User: A bacterial response regulator offers a surface where exposed hydrophobic side chains lie beside acidic and basic ones. How can a binder cover the greasy parts while giving the charges suitable partners? Here are the target and a 66-residue minibinder, two helices joined by a loop.

Target: MAISVLLVDDEENFVETLAKRLTLRRFDIITATRADQAFAALNENPIDVVLLDVRMPDLDGIEATRTIKNAHPLVEVILLTGHASIETSLEGMEMGAFDYLLKPVNIDELVYKIEDAHRKKELQEEKIRRLAEKTDDAGGEE

Starting binder: MKKLTEEEAFYIYSAFSSSARRIMERIAREYDFDLDNSEAGKILHEAFLSALRAMKDLLKSIAKNQ

Predicted structure:
Amino acid sequence: MAISVLLVDDEENFVETLAKRLTLRRFDIITATRADQAFAALNENPIDVVLLDVRMPDLDGIEATRTIKNAHPLVEVILLTGHASIETSLEGMEMGAFDYLLKPVNIDELVYKIEDAHRKKELQEEKIRRLAEKTDDAGGEE
Amino acid sequence: MKKLTEEEAFYIYSAFSSSARRIMERIAREYDFDLDNSEAGKILHEAFLSALRAMKDLLKSIAKNQ
Repeated sequence: MAISVLLVDDEENFVETLAKRLTLRRFDIITATRADQAFAALNENPIDVVLLDVRMPDLDGIEATRTIKNAHPLVEVILLTGHASIETSLEGMEMGAFDYLLKPVNIDELVYKIEDAHRKKELQEEKIRRLAEKTDDAGGEE
Repeated sequence: MKKLTEEEAFYIYSAFSSSARRIMERIAREYDFDLDNSEAGKILHEAFLSALRAMKDLLKSIAKNQ
């Protein structure tokens, strides 16, 4: 079962190159270079993890994190930043980001963070499923 | 005395942030706190964010006093 990843960044060459590398690592990748494309993809596809550029011409990645987490609470957001800023990183975490990573991206570190974020999502989904099962009728079960 | 560069401060902060998140998640799992929906879980999540704010303030303070 492949992890579904939405990659959001306005730099087309970066997006194309990173998507190819992540596809080789067996992720299902959807890409967006604009805010409207990103939000449409989130509404139309089962996304597990969003890789989100902090600064895009039409989208503040920090504020977008808040929007995504409010609309899709189980989706995890990893911020990609071109600038080593503690303040920006904290702002992202305050908006609900799972983690952040400095560009240029180390592919092995990114894969590790994607898998870590997906594990968190899986654990939350299993907890929700177990709570639903506690309300089930006990008939036929030992 | 070692000088704290912006790059080193970012590295230290990132390592702290990752560790604190893992600790928060372990506690939530071990005591069955829902970080998003339970009162105990929300308190735990705010403690995590407060720790991140404190670490930011500490690192900025060290940089100023150099």

Model: Burying nonpolar surface generally helps, while burying an unpaired charge costs energy, so shape and chemistry must match together. Every structure here is modeled, and every verdict on binding is a prediction from that model, not a measurement. Each variant is compared with the working design, the best binder so far.

User: Does Leu52Phe push the binder's affinity up or down?

Model: Far down, by prediction. Leu52, on the second helix, rests against the target's Leu90 and Met93, and with phenylalanine no reliable bound arrangement emerges. The ring is hydrophobic too, but may be too bulky here.

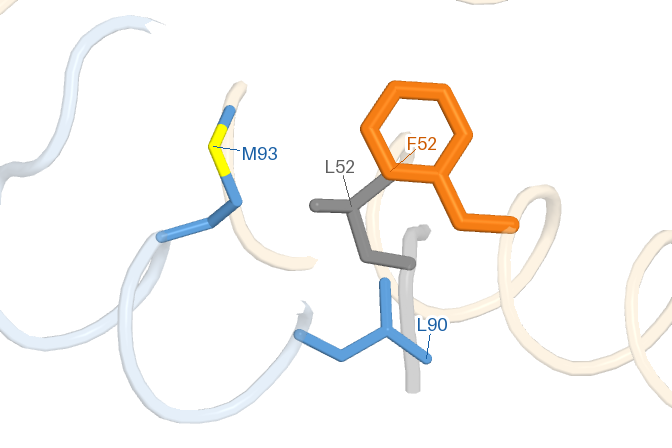
Leu52Phe near target Leu90 and Met93, with the old side chain gray, the new one orange and target residues blue. Here and below, any dashes link polar atoms that lie close in one sampled model; the text counts only contacts that most of the models share.

User: Is the Arg29Lys variant worse at binding than the working design?

Model: Yes, it is predicted to be worse. Arg29, on the first helix, only grazes target Leu123. Lysine keeps the charge, yet the binder's placement becomes uncertain, which that marginal contact doesn't explain.

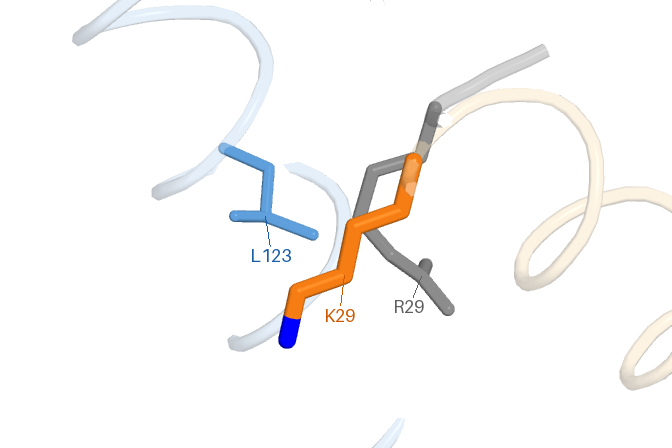
Arg29Lys beside target Leu123.

User: What consequence does Arg21Glu/Phe48Leu have for binding?

Model: Predicted binding becomes much weaker. Arg21, on the first helix, forms salt bridges with target Asp99 and Asp116, and lies against target Phe98, hydrogen-bonding to its backbone. Phe48, on the second, touches target Met93. The variant has no dependable pose. Glutamate probably repels the aspartates, though either mutation could contribute.

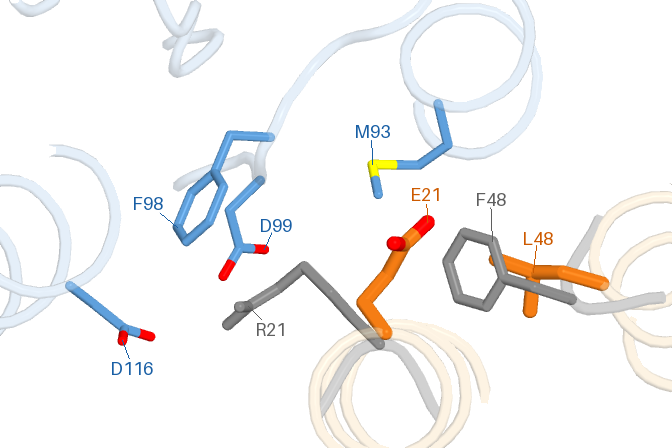
Arg21Glu/Phe48Leu laid onto the earlier design's pose, with target Met93, Phe98, Asp99 and Asp116.

User: Which way does Arg21Gln alone move affinity?

Model: Down, in the prediction, and the complex is no longer modeled with confidence. Glutamine can donate hydrogen bonds but cannot form salt bridges with the target's aspartates, suggesting that arginine's charge or reach matters.

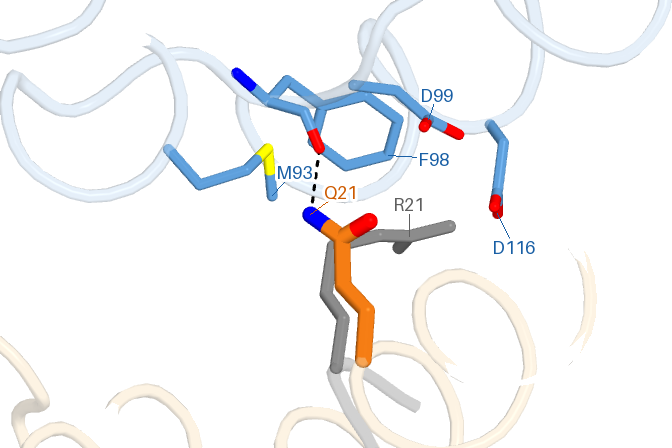
Arg21Gln with target Phe98, Asp99 and Asp116.

User: Does Arg21Ile/Phe48Met bind less well than the working design?

Model: Yes, it is expected to bind far less well, and no convincing pose appears. Isoleucine offers nothing polar to the target's aspartates, while methionine replaces the ring against target Met93 with a flexible chain. Their effects can't be separated.

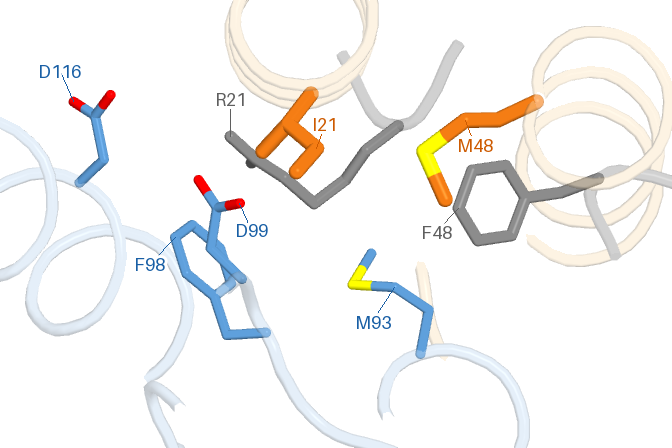
Arg21Ile/Phe48Met with target Met93, Phe98, Asp99 and Asp116.

User: What does Asp36Ile do to binding?

Model: Modeled binding becomes much stronger. Asp36, in the binder's loop, has no steady partner, whereas isoleucine settles against target Pro73 and Gln124. Nearby, binder Asp32 gains a salt bridge to target Arg130, and binder Asp34 a hydrogen bond to target Gln124. The nonpolar side chain plausibly anchors the loop, outweighing a new like-charge approach between binder Glu25 and target Asp116. This variant becomes the working design.

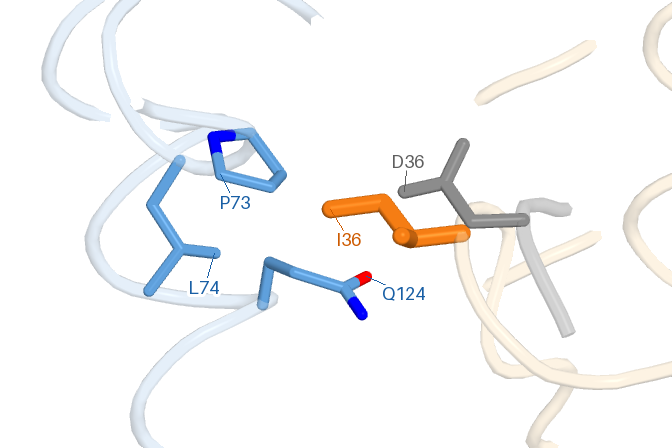
Asp36Ile with target Pro73, Leu74 and Gln124.

User: Would you expect Arg29Asn to raise or lower affinity?

Model: Raise it, according to the model. Where arginine brushes target Leu123, asparagine hydrogen-bonds to target Lys127, and binder Ile36 now also reaches target Leu74. A short, neutral amide probably suits that lysine better than either positive side chain does. The mutation is kept.

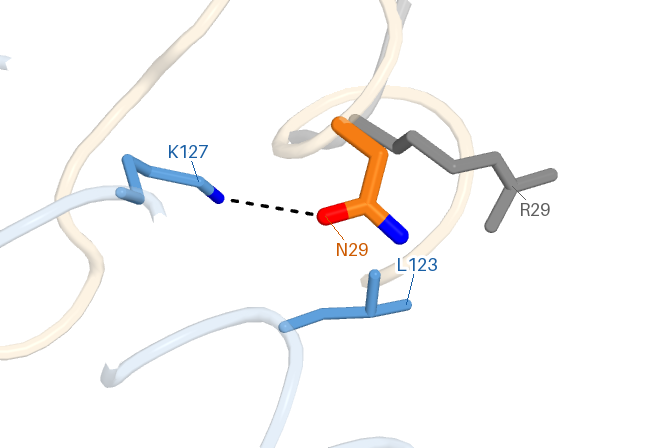
Arg29Asn with target Leu123 and Lys127.

User: Is Phe10Arg a poorer binder than the working design?

Model: Yes, far poorer by prediction. Phe10, early in the first helix, nestles among the target's Ala84, Ser85, Tyr100 and Leu102. Arginine retains only the alanine contact, so the likely cost is uncovering a largely nonpolar patch.

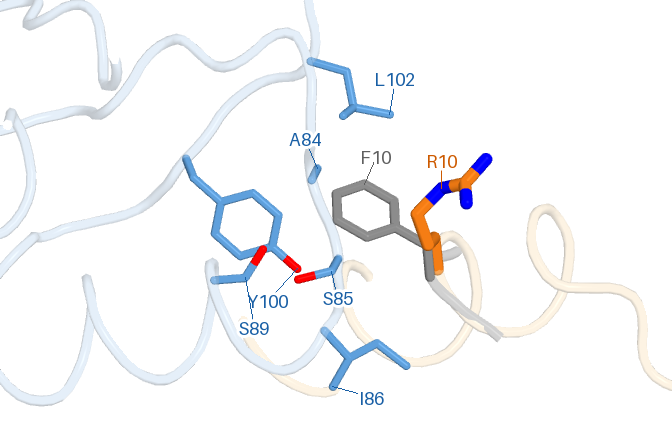
Phe10Arg with target Ala84, Ser85, Tyr100 and Leu102.

User: How does Arg22Lys/Leu49Met affect binding?

Model: Computed binding becomes much weaker. On the first helix, lysine preserves Arg22's salt bridge to target Asp116 but loses its hydrogen bond and packing with target Tyr112. On the second, methionine touches target Met93 and Glu94 just as Leu49 does. That points toward position 22, although neither mutation is tested alone.

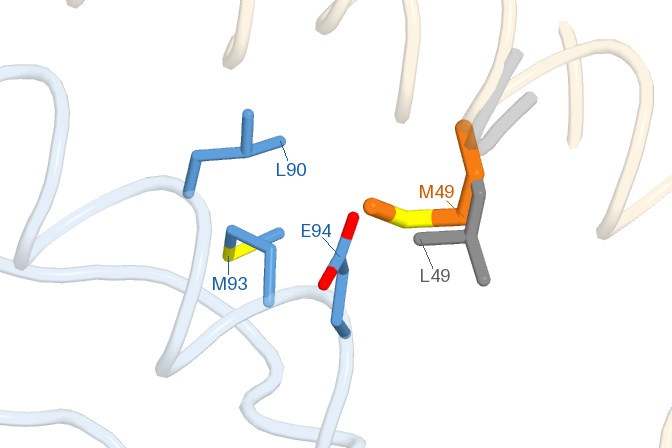
Leu49Met with target Leu90, Met93 and Glu94.

User: Does Leu52Tyr send affinity up or down?

Model: Sharply down, the prediction says. Leucine's fit against target Leu90 and Met93 gives way to an uncertain placement of the binder. Tyrosine and phenylalanine fare alike, which suggests too little room for an aromatic ring.

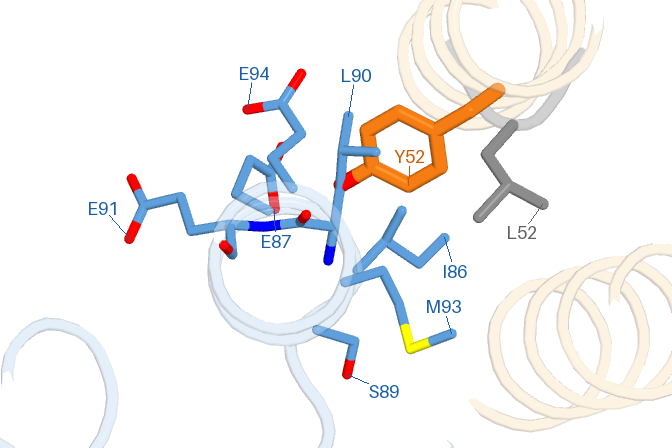
Leu52Tyr laid onto the earlier design's pose, with target residues including Leu90 and Met93.

User: Is Arg21Leu/Asp32Trp worse than the working design?

Model: Yes, its predicted binding is far worse, with no trustworthy pose. Leucine cannot reproduce Arg21's salt bridges to the target's aspartates, nor tryptophan the loop's bridge from Asp32 to target Arg130. Either loss could matter.

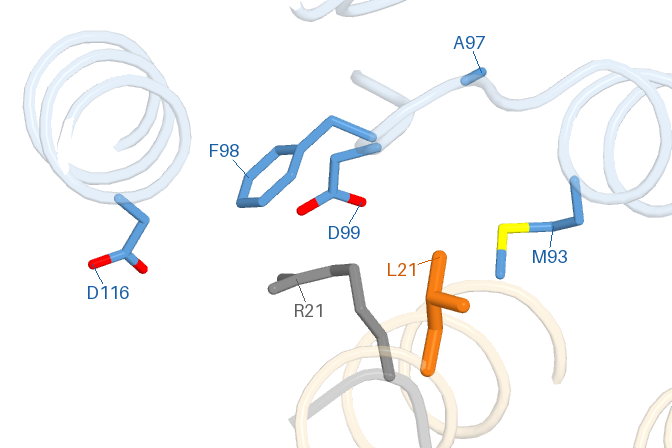
Arg21Leu with target Phe98, Asp99 and Asp116.

User: What follows from Phe48Arg?

Model: Binding is predicted to weaken greatly. Phenylalanine sits against target Met93, whereas arginine only skims that residue and target Phe98. Binder Tyr13 picks up target Ser89, but binder Ser14 loses its packing against target Tyr100. A charged group seems a poor cover for this hydrophobic surface.

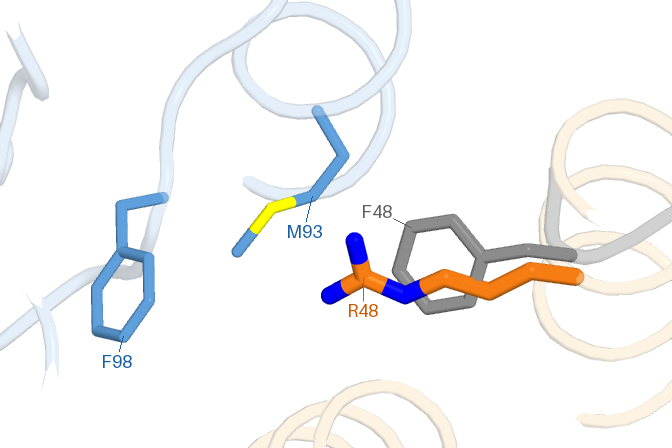
Phe48Arg with target Met93 and Phe98.

User: In which direction does Ser17Val shift affinity?

Model: Up, as modeled. Ser17, on the first helix, scarcely reaches target Met93 and Tyr100, while valine presses against both. Its branched, nonpolar side chain likely fills spare space. Binder Glu25 also moves clear of target Asp116, though binder Leu49 loses touch with target Met93. Valine joins the working design.

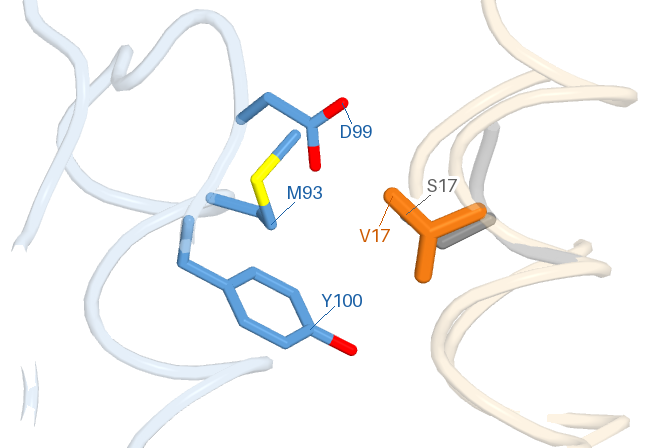
Ser17Val with target Met93, Asp99 and Tyr100.

User: Does Asp32Leu/Arg53Leu bind more weakly than the working design?

Model: Yes, far more weakly in the model. Leu32 trades the salt bridge with target Arg130 for contact with target Lys134. On the second helix, Leu53 still meets target Leu90 but lacks arginine's bridge to target Glu94. The binder also loses hydrogen bonds from Ser14 to target Tyr100, and backbone ones linking Ala28 and Phe33 to target Lys127. Nonpolar contact apparently cannot replace these polar links, though each mutation's share is unknown.

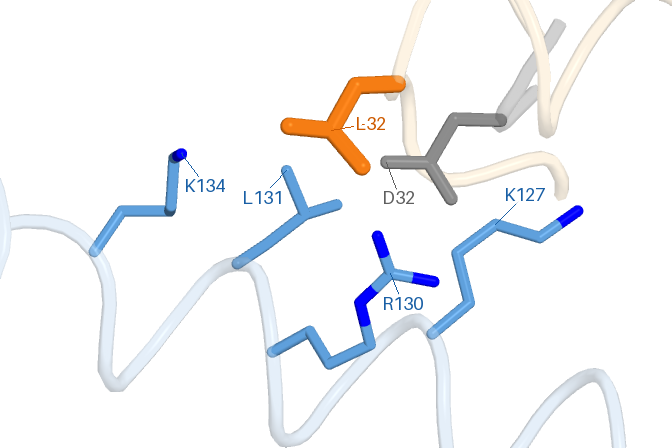
Asp32Leu with target Lys127, Arg130 and Lys134.

User: What effect does Phe33Ile/Ala63Leu have?

Model: Predicted binding becomes stronger. Loop residue 33 keeps its backbone hydrogen bond to target Lys127, and residue 63, on the second helix, has no lasting target contact before or after. Binder Ser14's hydrogen bond to target Tyr100 becomes a backbone one, and binder Glu25 again nears target Asp116. These contacts don't explain the gain. Both mutations carry forward, with neither singled out.

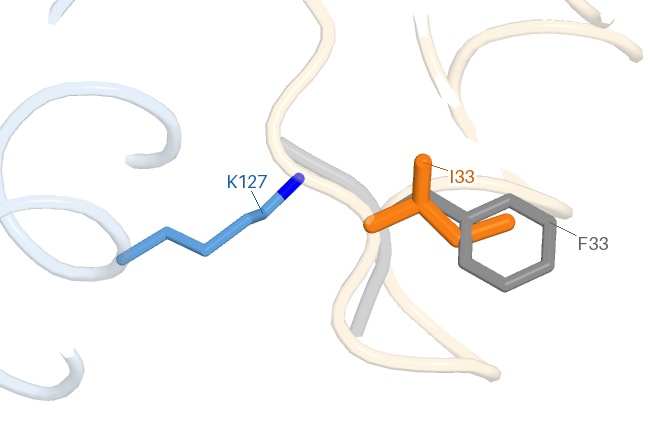
Phe33Ile beside target Lys127.

User: Does Arg21Phe/Asn29Phe move affinity up or down?

Model: A long way down, as computed. Phe21 lies against target Phe98 and Lys120 but lacks arginine's salt bridges and hydrogen bond. Phe29 gives up the bond to target Lys127 and only grazes target Leu123 and Arg130. Binder Ser18 also loses its hydrogen bond to target Asp99. Lost polar pairing at either position could be responsible.

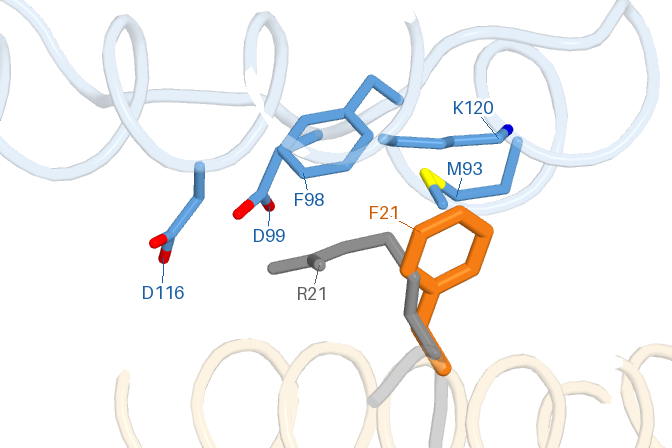
Arg21Phe with target Phe98, Asp99, Asp116 and Lys120.

User: Is Tyr13Leu/Ile33Glu worse at binding than the working design?

Model: Yes, it is predicted to be far worse. Tyr13, on the first helix, leans on target Ile86, while Ile33 has its backbone hydrogen bond to target Lys127. The variant cannot be placed reliably, so whether the lost ring or the added charge is to blame stays unclear.

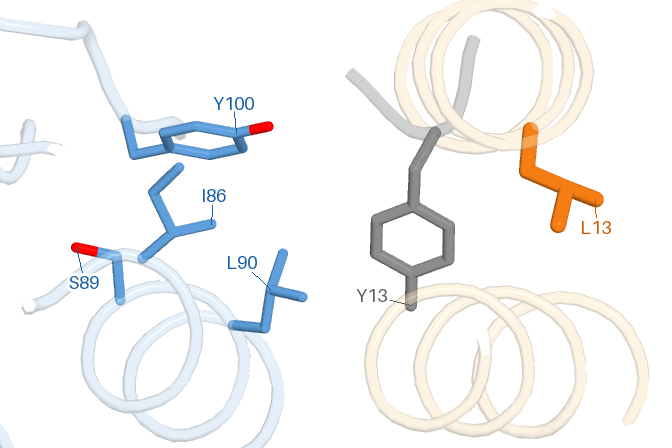
Tyr13Leu with target Ile86, Ser89, Leu90 and Tyr100.

User: Which design comes out best overall?

Model: The one carrying Ser17Val/Arg29Asn/Phe33Ile/Asp36Ile/Ala63Leu, which has a confidently modeled interface and is predicted to bind far better than the start.

Its sequence: MKKLTEEEAFYIYSAFVSSARRIMERIANEYDIDLINSEAGKILHEAFLSALRAMKDLLKSILKNQ

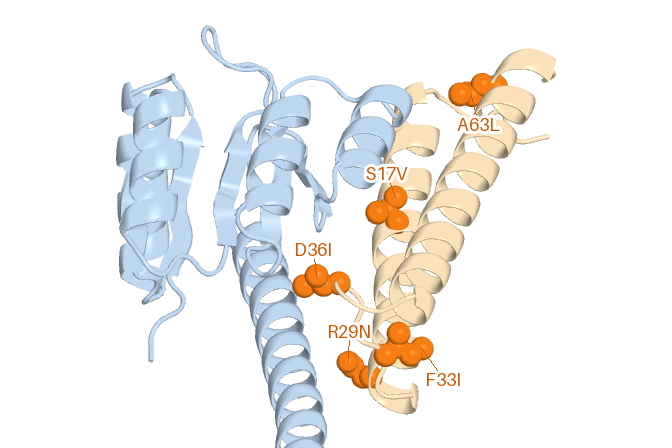
The final complex, with the target pale blue, the binder pale orange and side chains that differ from the start as orange spheres.

User: So what does this target want from a binder?

Model: The predictions favor nonpolar side chains sized to their sites: Phe10 against target Tyr100 and Leu102, Val17, Phe48 and Leu52 around target Met93, and Ile36 by target Pro73 and Leu74.

They also favor matched polar partners: Arg21 for target Asp99 and Asp116, and neutral Asn29 for target Lys127. Keeping the binder's Tyr13, Arg22, Asp32 and Arg53 looks prudent, though that evidence comes only from paired mutations.

They disfavor aromatic rings at binder position 52, arginine at 10 or 48, positive charge at 29, and every tested replacement of Arg21. Added hydrophobicity appears to help where it fills unused space, and to hurt where it displaces a salt bridge.